Interviewer: The target is a Cognatishimia protein of the polyketide cyclase / dehydrase and lipid transport family.

Its sequence is: MEFTAKDDLDVPIEAAFDLLSDYDVIERMAMRRGVEVQRHNPEKPIGLGTSWDVEFEWRGKDVPMQAQIIKYERPDVLEIEAIMPGMDVVVHFELVALSKKRTRMHFHATSTAKTLPMRLLLQSLKLARSSIDRKIKERVSMQCRNLEERYAQAA

The starting binder is: NDDDEIGPNGADRREFKKEARAYYEELGGEDAREEALEFLREMVSILKEVGVSPENIKQFAEDFKSEL

Predicted structure:
């Protein structure tokens, strides 16, 4: 099942990419929310092939996840694969410069169910397509506002 | 589109019901119905979070239960 959304942000494309891919910050934010995160080979710089073991709580259950950067094409493309019990997700970010100071973010995610319960979950979301599309747009817009705020603070 | 409906497409509803039946049959055992109903509650909770109307959630739940 595929999920897409886009929004614009008042951040130059190279800064937008660097903020979006700042995994030192992302890891700290995740840990504040009780997510366990361990980067493999942490002495290597962030880039293609960087990977993590993650554990998070979802509806009272601990969920293990393995995440890996599978595309890293600064400043345009960041793609991450997340592997979980019962489901794999590929998240794709594409950034397009609208001007020297303004960027468009394209979000695309593909979810693949590996178990019958997860297939039922995805089927229920298909039945509610417009509601899920609206929620995804809200989350992408929140991410864009977060990047704008971080950019302004670093200025 | 503020679609509060679980799809007008009858094929999608039939596919959902087919998958619900397959899930129930795979569970098996004397606790299968309770396990299926617990999963239904989880799915309903997710549908509420994404903003599906109470009427469409009721339709979804009835479709799922009809296969148990």
């Amino acid at each position: 099942m595929e999920f897409t959304a886009k929004d614009d942000l008042d951040v130059p494309i190279e800064a937008a990419f660097d903020l979006l891919s700042d995994y030192d910050v992302i890891e700290r934010m995740a840990m504040r929310r009780g997510v366990e995160v361990q980067r493999h080979n942490p002495e290597k710089p962030i880039g293609l092939g960087t990977s993590w073991d993650v554990e998070f709580e979802w509806r009272g259950k601990d969920v293990p996840m393995q995440a890996q950067i599978i595309k890293y094409e600064r400043p345009d493309v960041l793609e991450i694969e997340a592997i979980m019990p019962g489901m794999d997700v590929v998240v794709h970010f594409e950034l397009v410069a609208l001007s020297k100071k303004r960027t468009r973010m394209h979000f695309h995610a593909t979810s693949t169910a590996k178990t019958l319960p997860m297939r039922l979950l995805l089927q229920s979301l298909k039945l509610a397509r417009s509601s899920i599309d609206r929620k995804i747009k809200e989350r992408v817009s929140m991410q864009c506002r977060n990047l704008e705020e971080r950019y302004a603070q670093a200025a | 589109n503020d679609d509060d409906e679980i799809g007008p497409n009858g094929a999608d509803r039939r596919e959902f019901k087919k998958e619900a039946r397959a899930y129930y049959e795979e569970l098996g055992g004397e606790d299968a119905r309770e396990e299926a109903l617990e999963f239904l509650r989880e799915m309903v909770s997710i549908l509420k979070e994404v903003g599906v109307s109470p009427e469409n959630i009721k339709q979804f739940a009835e479709d799922f239960k009809s296969e148990l």

Designer: All structures and effects on binding here are computed predictions, with nothing measured at the bench.

Interviewer: What does D2E do, in the binder's opening loop?

Designer: It leaves predicted binding about the same. Asp2 only grazes the target's Ser130 and Arg134, and the longer Glu2 has no lasting contact. The binder's Asp3 also loses a backbone hydrogen bond to target Ser130, suggesting that this bond matters little. The start remains the incumbent, our best design so far.

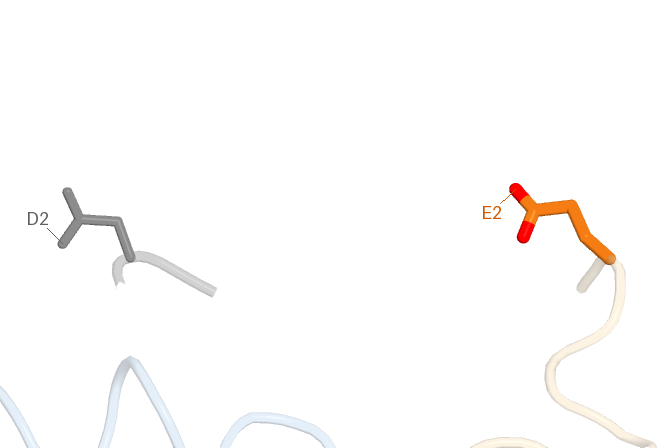
D2E, with the old binder overlaid on the new pose, the old side chain gray and the new orange; target residues, blue in close-ups, are too distant to appear here. The close-ups each come from a single predicted structure, whose polar contacts are dashed; the text counts only contacts that most of the models share.

Interviewer: And M43L, in the second helix?

Designer: That is predicted to boost binding greatly. Met43 lies against the target's helical Leu120 and Leu121, while Leu43 keeps only Leu121. Elsewhere, the binder's Val52 now reaches target Ala128, and its Phe60 reaches target Leu127. The shorter, branched hydrophobic side chain may let the surrounding surfaces fit together better. This design becomes the incumbent.

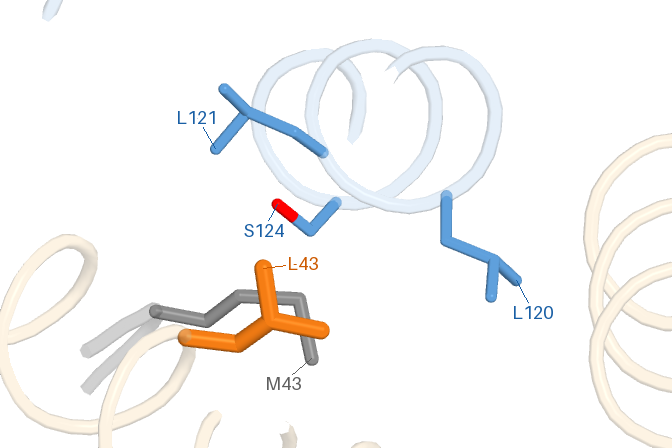
M43L beside the target's Leu120, Leu121 and Ser124.

Interviewer: How about F16S, in the first helix?

Designer: It comes out far behind in the prediction. The Phe16 ring rests against the target's Leu120 and Gln123. With serine, the binder cannot be placed reliably, so its new contacts are unknown. A small polar side chain probably cannot replace the ring's broad nonpolar surface. Phe16 stays.

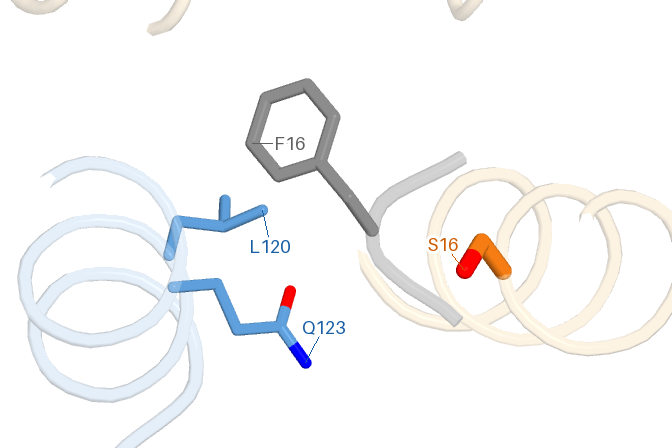
F16S, overlaid on the earlier design's pose, with the target's Leu120 and Gln123.

Interviewer: What happens with V50L, in the second helix?

Designer: The change is predicted to stabilize the complex. Val50 merely brushes the target's Ala128, Ser131, Ile132 and Lys135. Leu50 nestles against Ala128, Ile132 and Lys135 and makes a backbone hydrogen bond to Ser131, so the extra carbon seems to close a gap. The binder's Leu47 and Val52 also gain contact with target Leu127, although its Ile46 loses target Leu121. The incumbent now carries M43L and V50L.

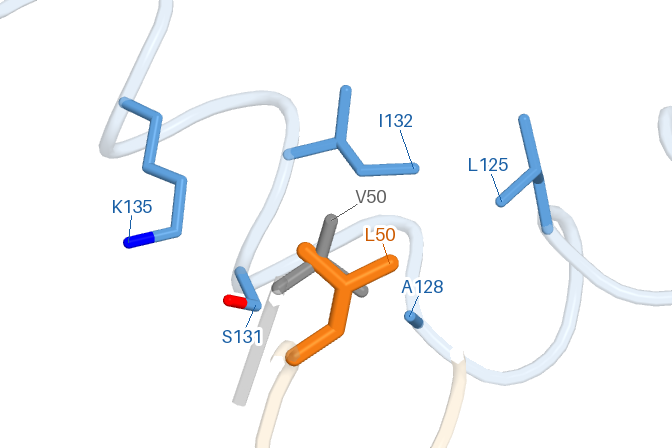
V50L among the target's Leu125, Ala128, Ser131, Ile132 and Lys135.

Interviewer: What about I6V, in the opening loop?

Designer: The prediction is essentially unchanged. Ile6 touches the target's Leu127, whereas the shorter valine has no steady partner. The binder's Glu42 meanwhile settles against target Arg59. The loop contact looks dispensable, but with no gain the incumbent stands.

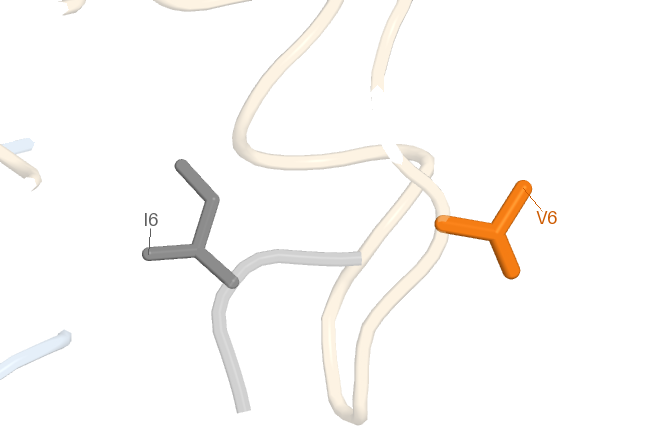
I6V, with the old binder overlaid on the new pose and no target residue near enough to draw.

Interviewer: And L47M, in the second helix?

Designer: It comes out level in the prediction. Leu47 meets the target's Ser124 and Leu127, and methionine keeps only Ser124. New contacts from binder Leu43 to target Leu120 and from binder Phe60 to target Gln123 may offset that loss. Leu47 is retained.

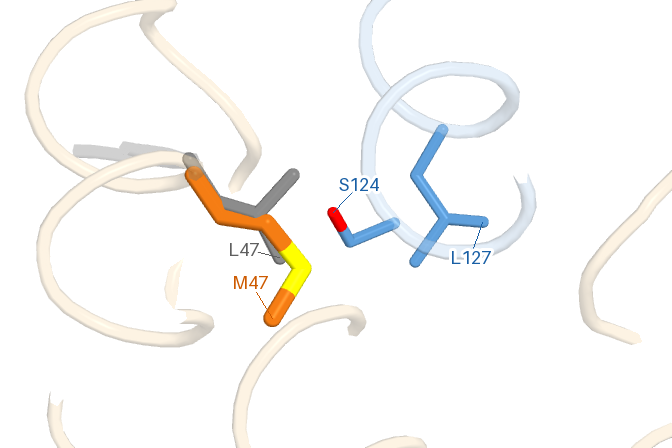
L47M with the target's Ser124 and Leu127.

Interviewer: What does an aromatic ring do at position 43, with L43F?

Designer: It is predicted to destabilize the complex severely. Where Leu43 contacts the target's Leu121, phenylalanine also reaches Leu120 and Ser124, but the binder shifts. Its Asp12 gains target Leu127 while its Leu47 loses that residue, and its Leu50 loses both the contact with target Ala128 and the hydrogen bond to Ser131. The ring seems too bulky to fit without disturbing the rest of the helix's contacts. Leu43 stays.

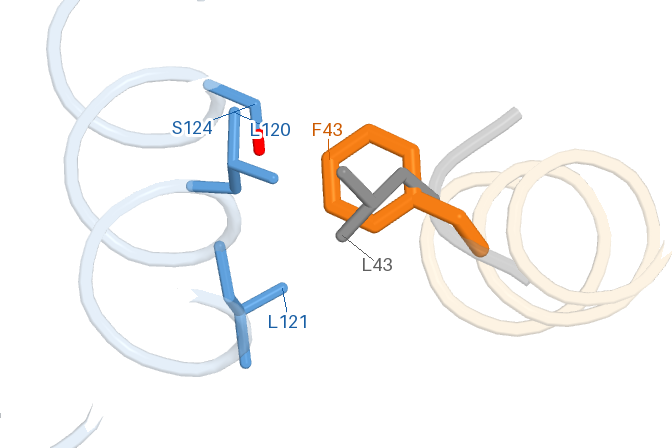
L43F against the target's Leu120, Leu121 and Ser124.

Interviewer: How does I6H fare?

Designer: Predicted binding hardly moves. The more polar histidine gives up the loop's contact between Ile6 and target Leu127 and finds no steady replacement. As with valine, that loss appears cheap, and the incumbent holds.

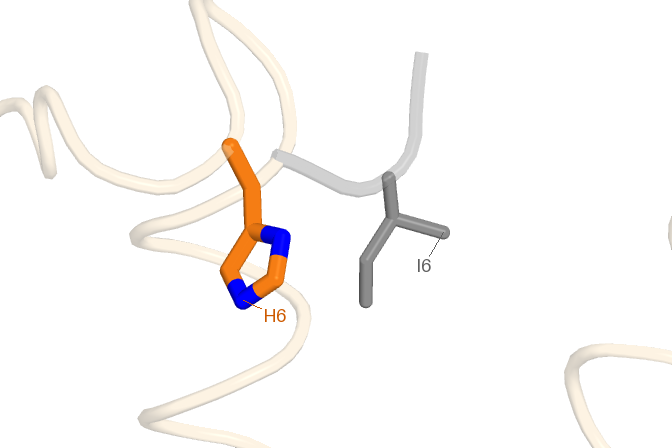
I6H, with the old binder superimposed on the new pose and no target residue in drawing range.

Interviewer: And E19W, in the first helix?

Designer: That design is neither ahead nor behind in the prediction. Glu19 leans on the target's Arg119 and hydrogen-bonds to its Gln123. Tryptophan loses the bond but spreads across Leu116, Arg119 and Leu120. Trading a polar interaction for nonpolar coverage brings no evident benefit, so Glu19 remains.

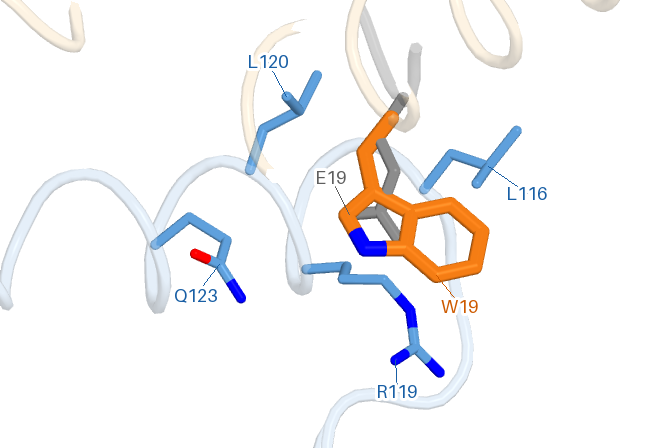
E19W with the target's Leu116, Arg119, Leu120 and Gln123.

Interviewer: What about a small residue there, E19A?

Designer: It too ties with the incumbent in the prediction, and is not kept. Alanine touches the target's Leu120 in place of glutamate's partners, Arg119 and Gln123, and binder Asp12 gains a salt bridge to target Lys126. With such different side chains faring alike, position 19 appears permissive.

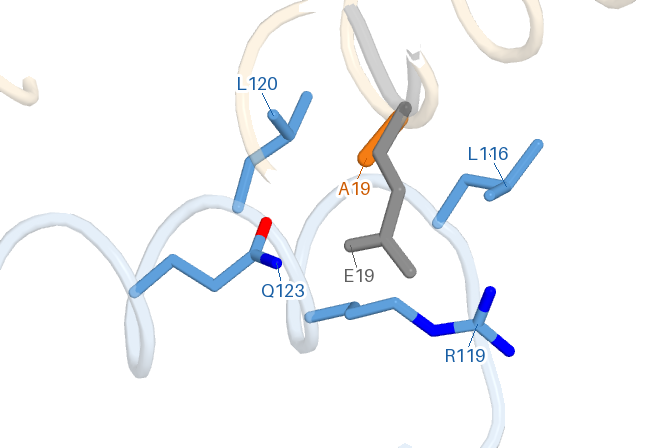
E19A near the target's Leu116, Arg119, Leu120 and Gln123.

Interviewer: Back in the second helix, what does L50F do?

Designer: It is predicted to diminish binding sharply. Phenylalanine keeps leucine's contacts with the target's Ala128, Ile132 and Lys135 and the backbone hydrogen bond to Ser131, and also presses against Leu125 and Ser131. Those contacts don't explain the drop. The rigid ring may crowd a site that leucine already fills. Leu50 stays.

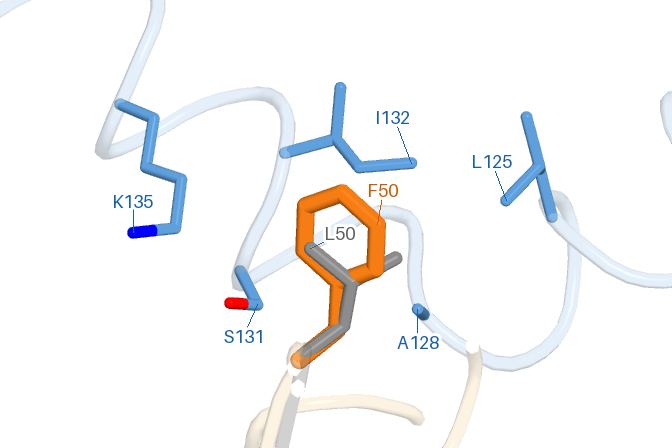
L50F among the target's Leu125, Ala128, Ser131, Ile132 and Lys135.

Interviewer: And F39Y, in the same helix?

Designer: The predicted stability of the complex is much the same. Both rings sit against the target's Pro117 and Leu120, and tyrosine adds a hydrogen bond to the Pro117 backbone. That bond may only repay the cost of taking a hydroxyl out of water. The incumbent keeps Phe39.

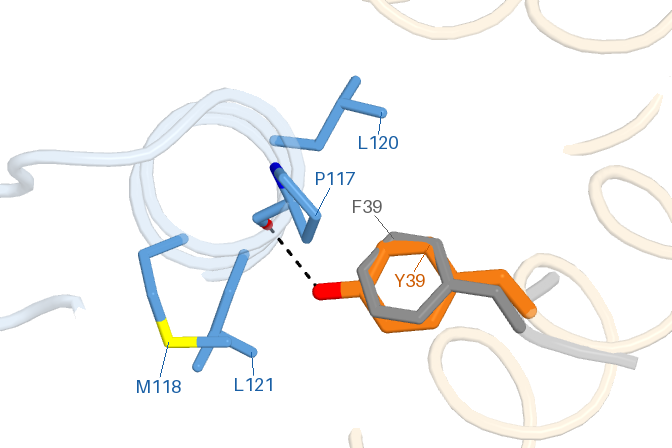
F39Y beside the target's Pro117, Met118, Leu120 and Leu121.

Interviewer: What happens with L43R?

Designer: This design falls far behind in the prediction. Like leucine, arginine contacts the target's Leu121, but binder Glu42 loses its salt bridge to target Arg59, and binder Leu47 loses target Leu127. A long, charged side chain probably suits this nonpolar patch poorly. Together with methionine and phenylalanine, it suggests a preference for a compact hydrophobic residue, and Leu43 remains.

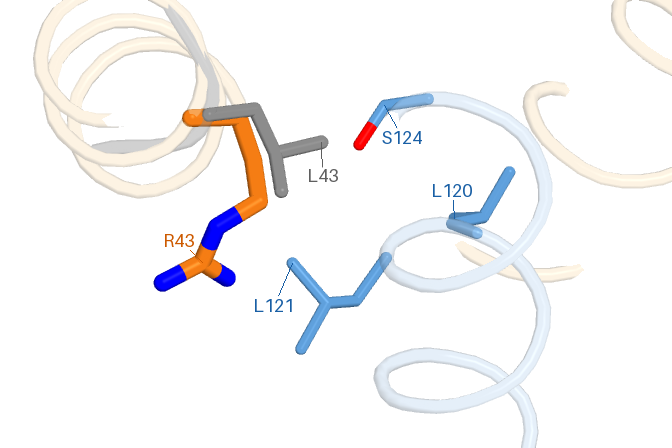
L43R with the target's Leu120, Leu121 and Ser124.

Interviewer: How about E15Y, in the first helix?

Designer: No real change in binding is predicted. Glu15 only skims the target's Gln123, while tyrosine lies against it. However, binder Glu19 loses its contact with target Arg119, and the two effects may cancel. The change is not carried forward.

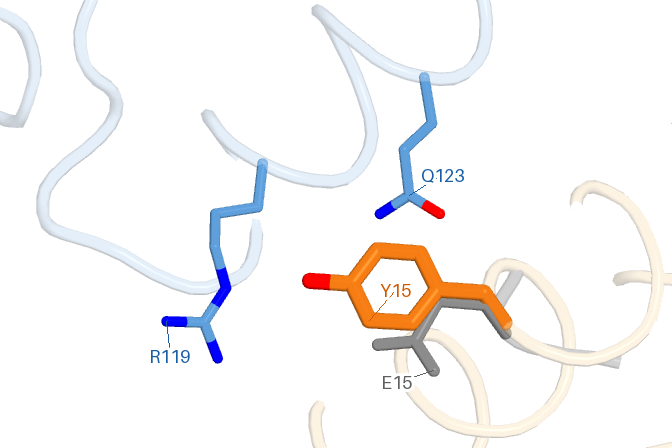
E15Y near the target's Arg119 and Gln123.

Interviewer: And A20W, further along that helix?

Designer: The prediction is a strongly destabilized complex. Ala20 scarcely reaches the target's Leu120, whereas tryptophan makes full contact. Binder Asp12 gains a salt bridge to target Lys126 and binder Phe16 gains target Ser124, but binder Ala22 loses target Leu116. These exchanges don't clearly account for so large a loss; perhaps there is too little room for the bulky indole. Ala20 stays.

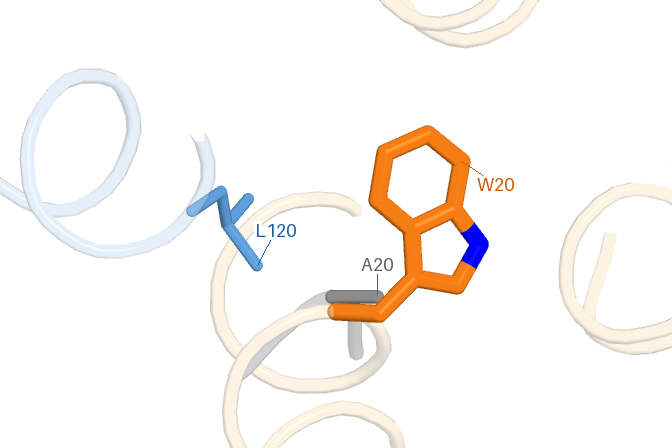
A20W beside the target's Leu120.

Interviewer: What does I6M do?

Designer: It comes out even in the prediction and is not adopted. Though hydrophobic, methionine does not hold Ile6's contact with target Leu127, while binder Glu42 again settles against target Arg59. As valine and histidine also suggest, this loop side chain seems to contribute little.

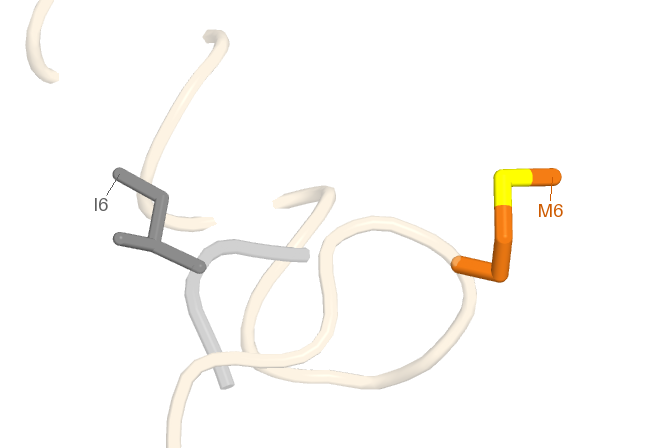
I6M, with the old binder overlaid on the new pose and no target residue close enough to show.

Interviewer: Which design is best overall?

Designer: The one with M43L and V50L, which comes out far ahead of the start in the prediction and has a confidently modelled interface.

Its sequence is: NDDDEIGPNGADRREFKKEARAYYEELGGEDAREEALEFLRELVSILKELGVSPENIKQFAEDFKSEL

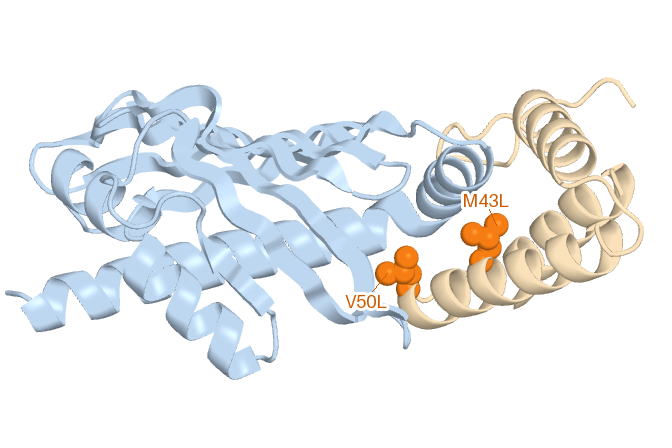
The whole final complex, with the target pale blue, the binder pale orange and the side chains changed by M43L and V50L as orange spheres.

Interviewer: So what does this target want from a binder?

Designer: The predictions favor well-fitted nonpolar side chains along the target's helical surface from Leu116 to Lys135. On the binder, that means leucine at 43 against target Leu121, leucine at 50 against target Ala128, Ile132 and Lys135, and a large hydrophobic residue such as phenylalanine at 16 against target Leu120. Either phenylalanine or tyrosine serves at 39.

In the modelled complex, the binder's Tyr23, Leu47, Val52 and Phe60 extend that surface, its Ile46 meets target Trp58, and its Glu42, Ser45 and Glu49 offer polar partners to target Arg59, though these designs don't establish how much each contributes. Binder positions 2, 6, 15 and 19 tolerate the changes tried, and 47 accepts methionine.

The predictions argue against serine at 16, arginine at 43, phenylalanine at 43 or 50, and tryptophan at 20. At the heart of this interface, they favor a side chain of fitting size and shape over one that simply touches more of the target.